# Fitting a minibinder to the helical face of a SigE sigma factor

A binder for this site had to cover a hydrophobic surface while accommodating the charges around it. The target was a SigE family RNA polymerase sigma factor from Nocardioidaceae, and its mostly helical site mixed leucine, valine, alanine and aromatic side chains with arginines and aspartates. The binder, an 88-residue miniprotein, met that surface mainly with side chains on its β-strands.

Target sequence: MEFSEYVAARRTQLVRSAVLLGCPTADAEDLVQSTLTKALRSWSRVSRARQPDAYVYRILTNTLRDTRSRRWTDEVPTEVLPPTAAADDADVTTGLAVRRALAAMSREHREVLVLRFYADLSEAETAAALGIPAGTAKSRTARALAALAADDDIRSTRC

Starting binder sequence: MERKAKLVIQDENGEFVEVEGTIDVEELNSEVVTVRDEDGKEYRLRVKDVDFADLELGLYILRAYDIDSGSEALVFISARSLEDLLNQ

A model of the two together, with the target as the first chain:
């Protein structure tokens, strides 16, 4: 697949994935542009990979982590997520609930849910994208799914 | 109208099993929804709650139980917006 065709097919998904991974909505387009620029530099390798999506998502997650590590972490929980100013609309409120649920999870659990179930990567592709063993991707996915399935709201600890 | 969906259902060991399939979006307002896999097998699910995804982000999640086994289940439906999902 040519790079321009890949971008046309994936850009929207990549932007949305970035937001679900915790990138502020205002920054997601620039983050994805940086990701795609890095993918272009390696496109011969990426396009020959077993799954090019896993490669591109590895670049995305690394780029997001690099951006976060340059910021003061003690100041940024709301800056990573959009404010709730539009909570009056039921549809917007529902969307904020999903993003709050993902934000309340550990980074590791959020990453596996977004990659597996939004980006539609396999367990093996998710492991490759995150640079972790396949068994670790499996156990993190199982824990993240259990937390998501257990209740209708975000509760990290019961007893 | 049928739309791609991923069913995640808990087996007897407590492990989640993933099934690729389709869902009829007309059933999203129903108490029971059906996910049909690639082989034509139907999974009938009783909806606990509809946990609407972020409409801008296009992620839609059903929390449910498998009717046959009582196992916990999740259905993930990727959609660009609620309008696309509802308008078919």
């Amino acid at each position: 697949m040519e790079f321009s065709e890949y971008v046309a097919a994936r850009r929207t998904q990549l932007v949305r994935s970035a937001v679900l991974l915790g990138c502020p909505t205002a920054d997601a387009e620039d983050l994805v542009q940086s990701t795609l620029t890095k993918a272009l530099r390696s496109w011969s390798r990426v396009s020959r990979a077993r799954q090019p999506d896993a490669y591109v998502y590895r670049i995305l997650t690394n780029t997001l982590r690099d951006t976060r590590s340059r910021r003061w972490t003690d100041e940024v929980p709301t800056e990573v997520l959009p404010p709730t100013a539009a909570a009056d609309d039921a549809d917007v409120t529902t969307g904020l609930a999903v993003r709050r649920a993902l934000a309340a999870m550990s980074r590791e659990h959020r990453e596996v849910l977004v990659l597996r179930f939004y980006a539609d990567l396999s367990e093996a592709e998710t492991a490759a994208a995150l640079g972790i063993p396949a068994g670790t991707a499996k156990s993190r996915t199982a824990r993240a799914l259990a937390a998501l399935a257990a209740d209708d709201d975000i509760r990290s600890t019961r007893c | 109208m049928e739309r791609k969906a991923k069913l995640v259902i808990q087996d007897e060991n407590g492990e989640f099993v993933e099934v690729e399939g389709t869902i009829d979006v007309e059933e999203l307002n129903s108490e029971v929804v059906t996910v049909r896999d690639e082989d034509g097998k139907e999974y009938r699910l009783r909806v606990k709650d509809v946990d609407f995804a972020d409409l801008e982000l296009g992620l839609y999640i059903l929390r449910a139980y498998d009717i046959d086994s009582g196992s916990e289940a999740l259905v993930f439906i990727s959609a660009r917006s609620l309008e696309d999902l509802l308008n078919q």

Every gain, loss and unchanged result described here, like every structure, was a computational estimate rather than a measurement. Each design was made from the current lead, the best design up to that point, and compared with it.

## The middle strands and the target's loops

The first design put glutamine in place of the binder's Ala53 and was predicted to boost binding. Alanine, on strand 5, had only grazed the target's Gly95 and Val98. Glutamine also reached Thr94 and Ala97, although all its contacts stayed light. A longer polar side chain may have suited this spot because it could lie along the target without needing to be buried. This design became the current lead.

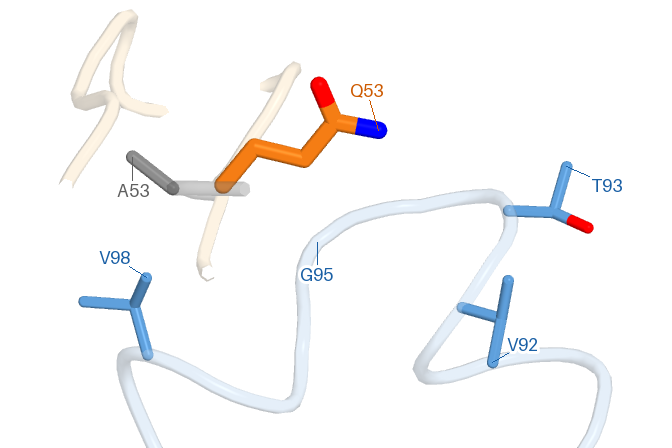
Glutamine in place of Ala53 near the target's Gly95 and Val98, with the old side chain gray, the new one orange and target residues blue. Only one of the repeated predictions is pictured each time, with dashes for its possible hydrogen bonds; the text counts only contacts that most of the models share.

With arginine in place of Gln53 and methionine in place of Arg63, the binder ranked far worse. In the current lead, Arg63 on strand 6 hydrogen-bonded to the backbone of the target's Asp151 and lay against its Arg155, despite their like charges. Methionine's side chain could not donate that bond. The variant had no reliable placement on the target, however, so its contacts could not be read, and the design did not separate the two changes.

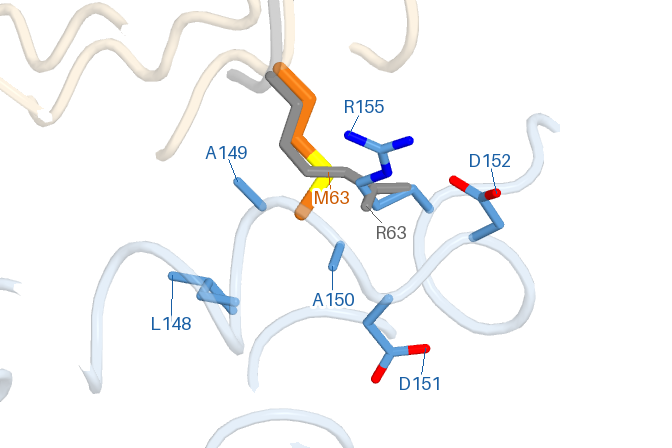
Methionine in place of Arg63, with the target's Ala150, Asp151 and Arg155.

Leucine in place of Gln53, on its own, was expected to reduce affinity. The light contacts around the target's Gly95 gave way to packing against its Leu20, and the binder shifted. Its Leu59 lost contact with the target's Leu20, its Leu74 with Ala149 and its Ser78 with Tyr118. A hydrophobic side chain here seemed to favor a different seating at the expense of existing packing, and Gln53 stayed.

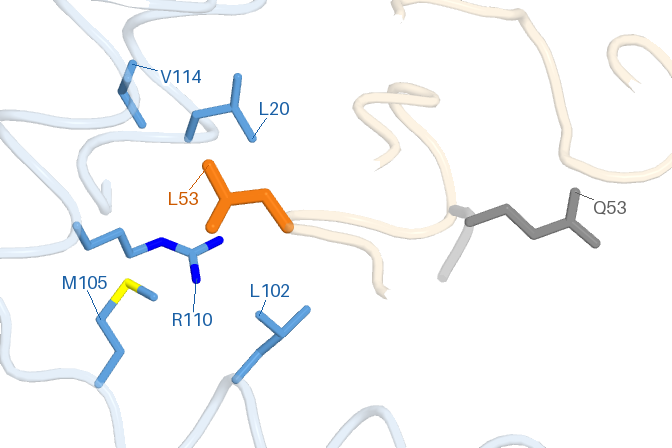
Leucine in place of Gln53 near the target's Leu20, Leu102 and Met105, with the old binder laid onto the new pose.

Asparagine in place of Arg63 made a much poorer predicted binder. No dependable bound arrangement emerged, and this time a single change was responsible. Asparagine could donate hydrogen bonds, but it was uncharged and much shorter. Polarity alone was apparently not enough beside the target's Asp151, where arginine's reach, its charge or both seemed to matter.

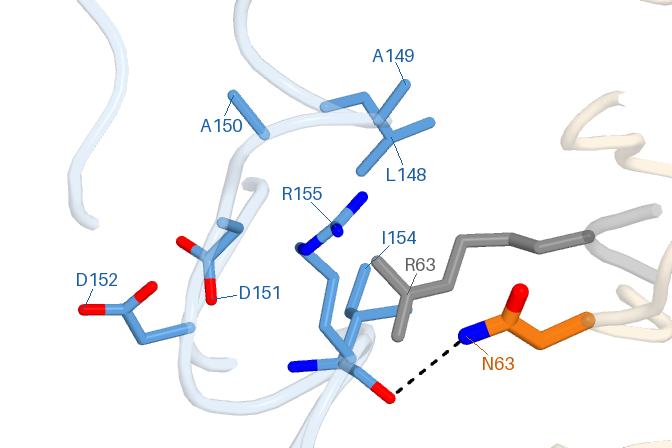
Asparagine in place of Arg63, with the target's Asp151, Ile154 and Arg155.

## The aromatic patch and its charged border

A design with aspartate in place of Glu18 and alanine in place of Arg80 ranked worse. On strand 2, Glu18 had formed a salt bridge with the target's Arg116 and rested against Phe117. Aspartate, one methylene shorter, kept the bridge but lost the packing. The binder's loop residue 80 also lost its backbone hydrogen bond to the target's Arg16.

Elsewhere, the binder's Gln53 gained packing against Val98, but its Leu57 lost a backbone hydrogen bond to Tyr118, and its Leu59 and Ser78 came away from Leu20 and Tyr118, respectively. The decline could not be assigned to either change alone, and the current lead stood.

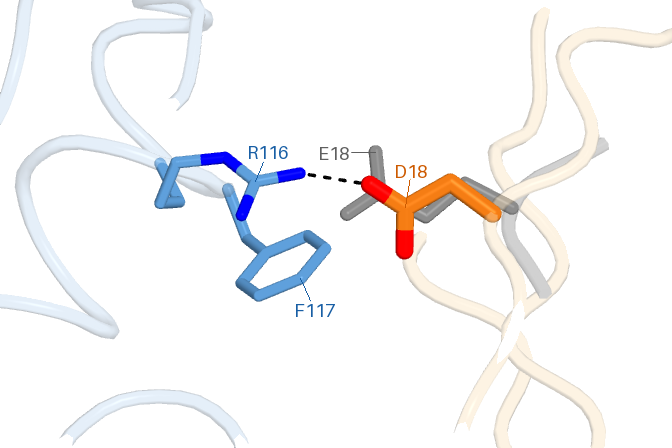
Aspartate in place of Glu18, beside the target's Arg116 and Phe117.

Alanine in place of Gly58, together with tryptophan in place of Phe76, was predicted to diminish binding sharply. Phe76, on strand 7, had nestled among the target's Phe117, Leu145 and Leu148, while Gly58 on strand 6 only brushed Arg16. The variant could not be positioned with any certainty. The larger indole may have overfilled the hydrophobic patch, or the backbone at position 58 may have needed glycine's freedom. Neither change was kept.

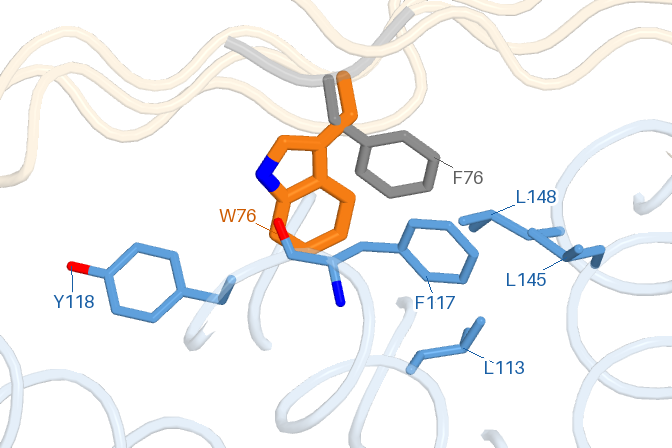
Tryptophan in place of Phe76 among the target's Phe117, Tyr118, Leu145 and Leu148, with the variant laid onto the earlier pose.

Alanine in place of Glu56 left predicted binding about the same. This loop glutamate had made a salt bridge to the target's Arg99 and a backbone hydrogen bond to Arg16, whereas alanine merely skimmed Leu20 and Arg99. The binder's Ile61 gained packing against Val98, while its Leu59 and Ser78 again lost Leu20 and Tyr118. The lost contacts were therefore either dispensable or offset by the new one. The current lead kept Glu56.

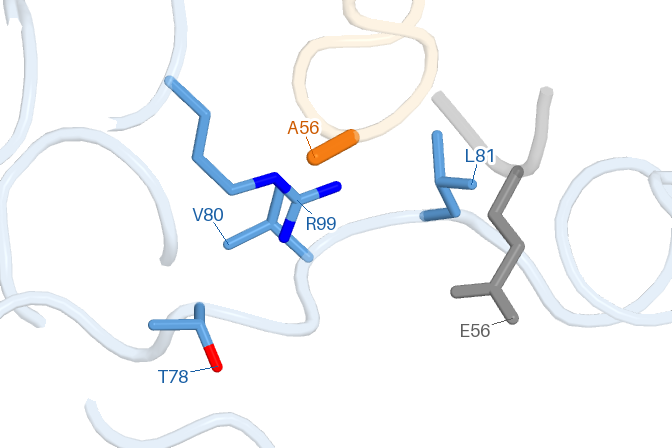
Alanine in place of Glu56 with the target's Val80, Leu81 and Arg99, the old binder laid onto the new pose.

## Polar positions around strands 5 and 6

Leucine in place of Asp54 and isoleucine in place of Arg63 were together expected to reduce affinity greatly. Asp54, on strand 5, had touched the target's Gly95 and paired with Arg99, and Arg63 had bonded to the backbone of Asp151. Hydrocarbon side chains could replace neither polar interaction, and no trustworthy complex was obtained. Since losing Arg63 alone had already caused a large drop, this result said little about position 54.

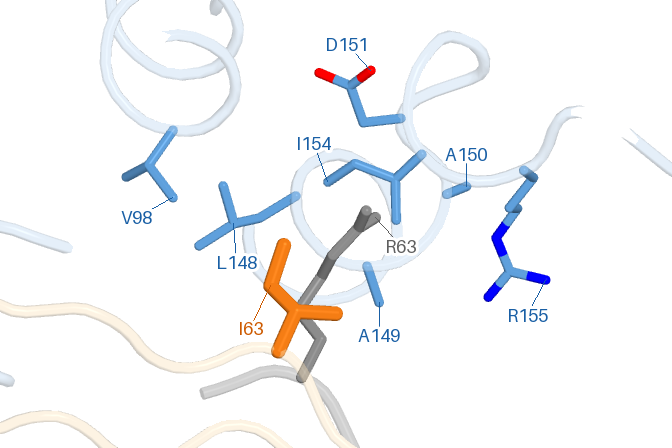
Isoleucine in place of Arg63, with the target's Leu148, Asp151 and Arg155.

The design carrying lysine in place of Asp51 and aspartate in place of Gly58 was a poorer predicted binder. Loop position 51 had no lasting contact with the target in either form, and Asp58, like glycine, only grazed the target's Arg16, forming no salt bridge. The binder shifted, and its Ser78 left Tyr118. Contacts at the changed positions did not explain the decline, and both changes were dropped.

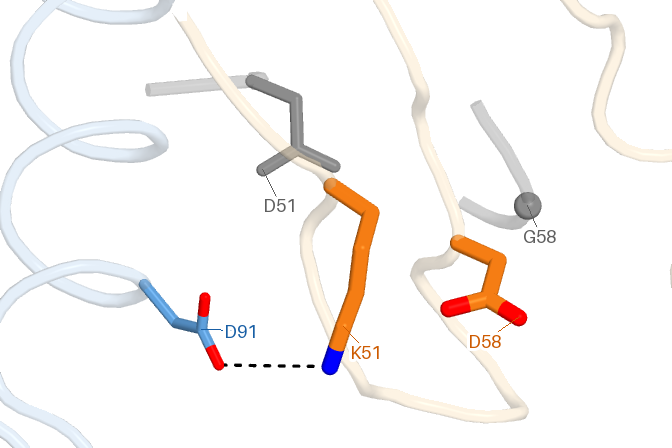
Lysine in place of Asp51 and aspartate in place of Gly58, with the target's Asp91 and the old binder laid onto the new pose.

## Strand 2 and the helix bearing Leu145

Leucine in place of Phe16, combined with histidine in place of Gln53, ranked worse. Phe16 on strand 2 had covered the target's Leu145 and Ala146, but leucine reached only Leu145. Histidine made much the same light contacts as glutamine, adding Leu96, and the binder's Leu59 lost its packing against Leu20. Reduced coverage of the helix was a plausible cause, although histidine could have contributed.

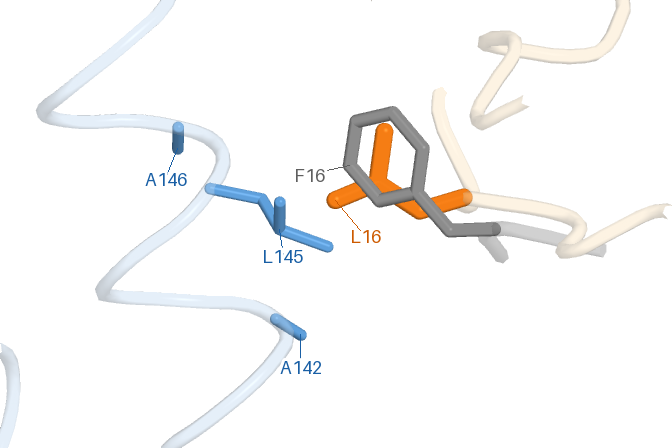
Leucine in place of Phe16, facing the target's Ala142, Leu145 and Ala146.

Tryptophan in place of Phe16, combined with lysine in place of Ser78, was expected to enhance affinity. The indole spread over the target's Ala142, Leu145, Ala146 and Ala149 and hydrogen-bonded to the backbone of Ala142. The small alanine side chains probably left room for a broad ring and gave it access to the helix backbone.

On strand 7, Lys78 kept serine's packing against the target's Tyr118, added a hydrogen bond to that residue's backbone and formed a salt bridge with Asp120. The binder's Lys6 lost its own bridge to Asp120. Either change could have supplied the gain, and both passed into the new current lead.

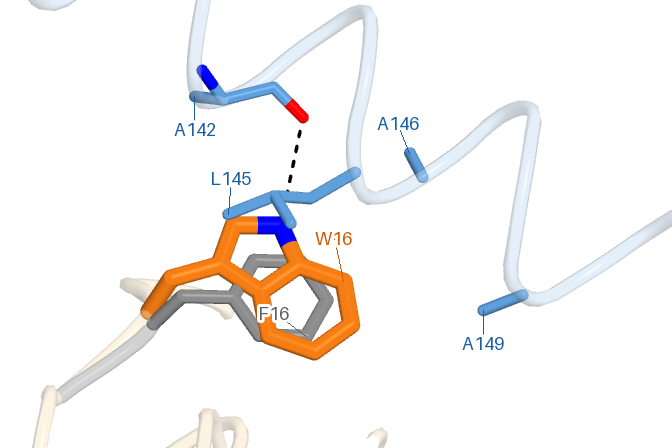
Tryptophan in place of Phe16, facing the target's Ala142, Leu145, Ala146 and Ala149.

## The surfaces near the target's Val98 and Arg16

Histidine in place of Asp54, with arginine in place of Ala79, was predicted to diminish binding. In the current lead, Asp54 packed against the target's Val98, whereas histidine only brushed Thr94. Ala79 on strand 7 had lightly touched the target's Arg16, and arginine found no stable partner. The binder moved, and its Lys48 lost a hydrogen bond to the backbone of Ala149. Making the binder more positive near the target's Arg16 and Arg99 may have been unfavorable, but neither change was tested alone.

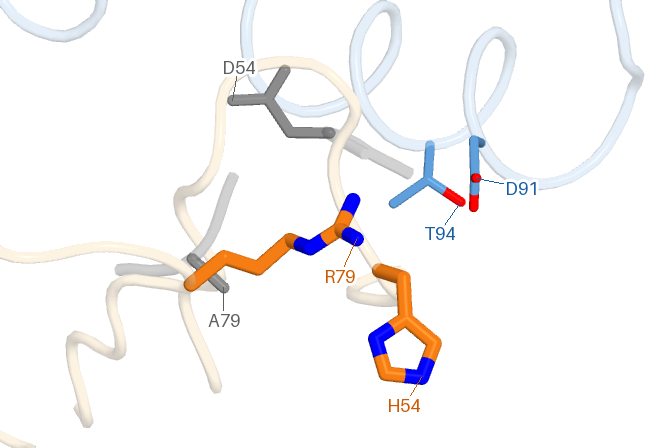
Histidine in place of Asp54 and arginine in place of Ala79, with the target's Asp91 and Thr94 and the old binder laid onto the new pose.

With glutamate in place of Gln53 and serine in place of Ala79, the design ranked about level with the current lead. Glutamate stayed in loose contact around the target's Leu96 and Ala97, and Ser79 gained a backbone hydrogen bond to Arg16 without any net benefit to the design. The result was consistent with position 53 accepting a flexible polar side chain of glutamine's size, whether amide or acid. Neither change was carried forward.

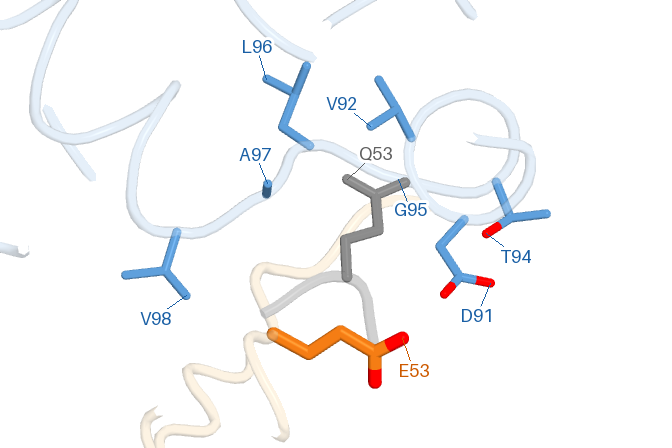
Glutamate in place of Gln53, alongside the target's Thr94 through Val98.

## Hydrophobic contacts from strands 1 and 5

Proline in place of Val8 and alanine in place of Arg80 gave a better predicted binder. On strand 1, proline packed against the target's Phe117 and Leu145, as valine had. Ala80 this time retained the backbone hydrogen bond to Arg16. The binder's Lys6 regained its salt bridge with Asp120 and bonded to the backbone of Arg116, no longer sitting close to that residue's positive charge.

Proline may have adjusted the strand to Lys6's advantage, or removing Arg80 may have eased repulsion near the target's Arg16. Ala80 had now appeared in both a worse and a better design, so its own effect remained unknown. Both changes entered the current lead.

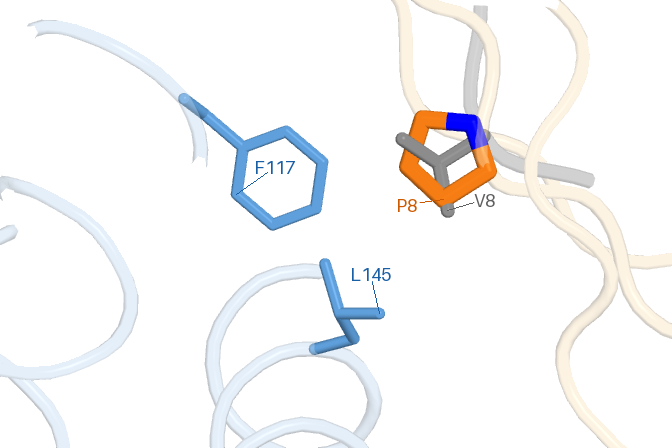
Proline in place of Val8, against the target's Phe117 and Leu145.

Leucine in place of Phe52, along with leucine in place of Ile77, was expected to leave affinity essentially unchanged. On strand 5, Phe52 had spanned the target's Ala97, Val98, Ala101, Leu148 and Ile154. Leucine held on to Ala97, Val98 and Ala101 only, which suggested that the ring's longer reach was not essential. Position 77, on strand 7, made no persistent target contact with either side chain. The current lead was retained.

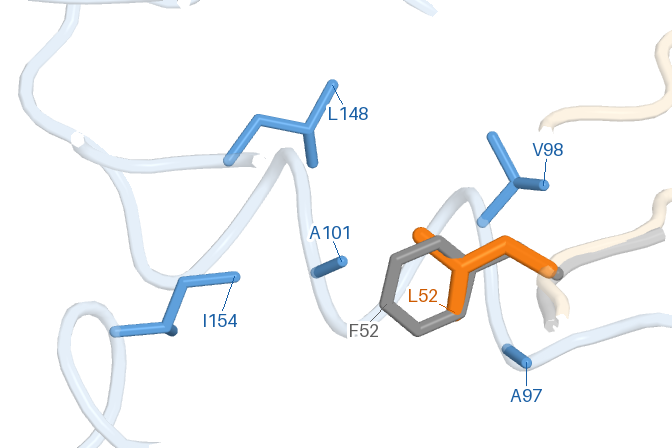
Leucine in place of Phe52, with the target's Ala97, Val98, Ala101, Leu148 and Ile154.

## The whole interface

The best design overall carried proline in place of Val8, tryptophan in place of Phe16, glutamine in place of Ala53, lysine in place of Ser78 and alanine in place of Arg80. It ranked far better than the starting binder, and its interface was predicted with confidence.

Final binder sequence: MERKAKLPIQDENGEWVEVEGTIDVEELNSEVVTVRDEDGKEYRLRVKDVDFQDLELGLYILRAYDIDSGSEALVFIKAASLEDLLNQ

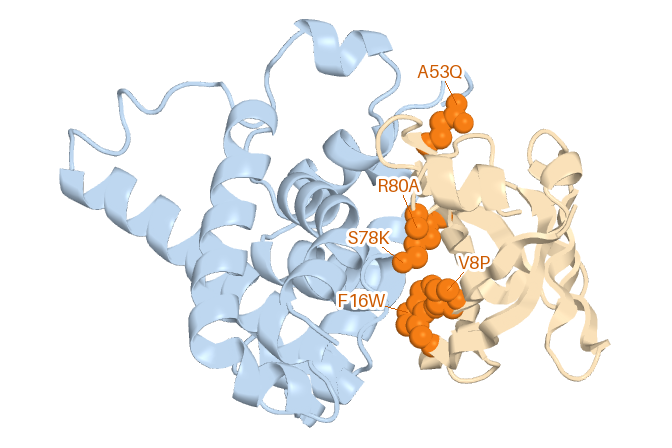
The final complex, with the target pale blue, the binder pale orange and the side chains that differ from the start shown as orange spheres.

The predictions favored a continuous hydrophobic face on the binder. Pro8, Leu74 and Phe76 together covered the target's Phe117, Leu145 and Leu148, while Phe52, Leu57, Leu59 and Ile61 extended the packing toward Leu20 and Val98. Position 16 appeared best served by a broad aromatic ring able to donate a hydrogen bond to the alanine-rich helix, whereas position 52 tolerated leucine.

Around that face, they favored long charged side chains on the binder: Lys6 and Lys78 toward the target's Asp120, Glu18 toward Arg116 and, most clearly, Arg63. In the final complex, that arginine paired with Asp151 and bonded to the backbone of Ala150. The binder's Asp54 and Glu56 met Arg99, although Glu56 was replaceable, and glutamine or glutamate suited position 53.

The predictions argued most directly against replacing Arg63 or putting leucine at position 53. On the weaker evidence of paired changes, they also discouraged enlarging Phe76 or Gly58, shortening the side chains at positions 16 and 18, and removing the acid at position 54.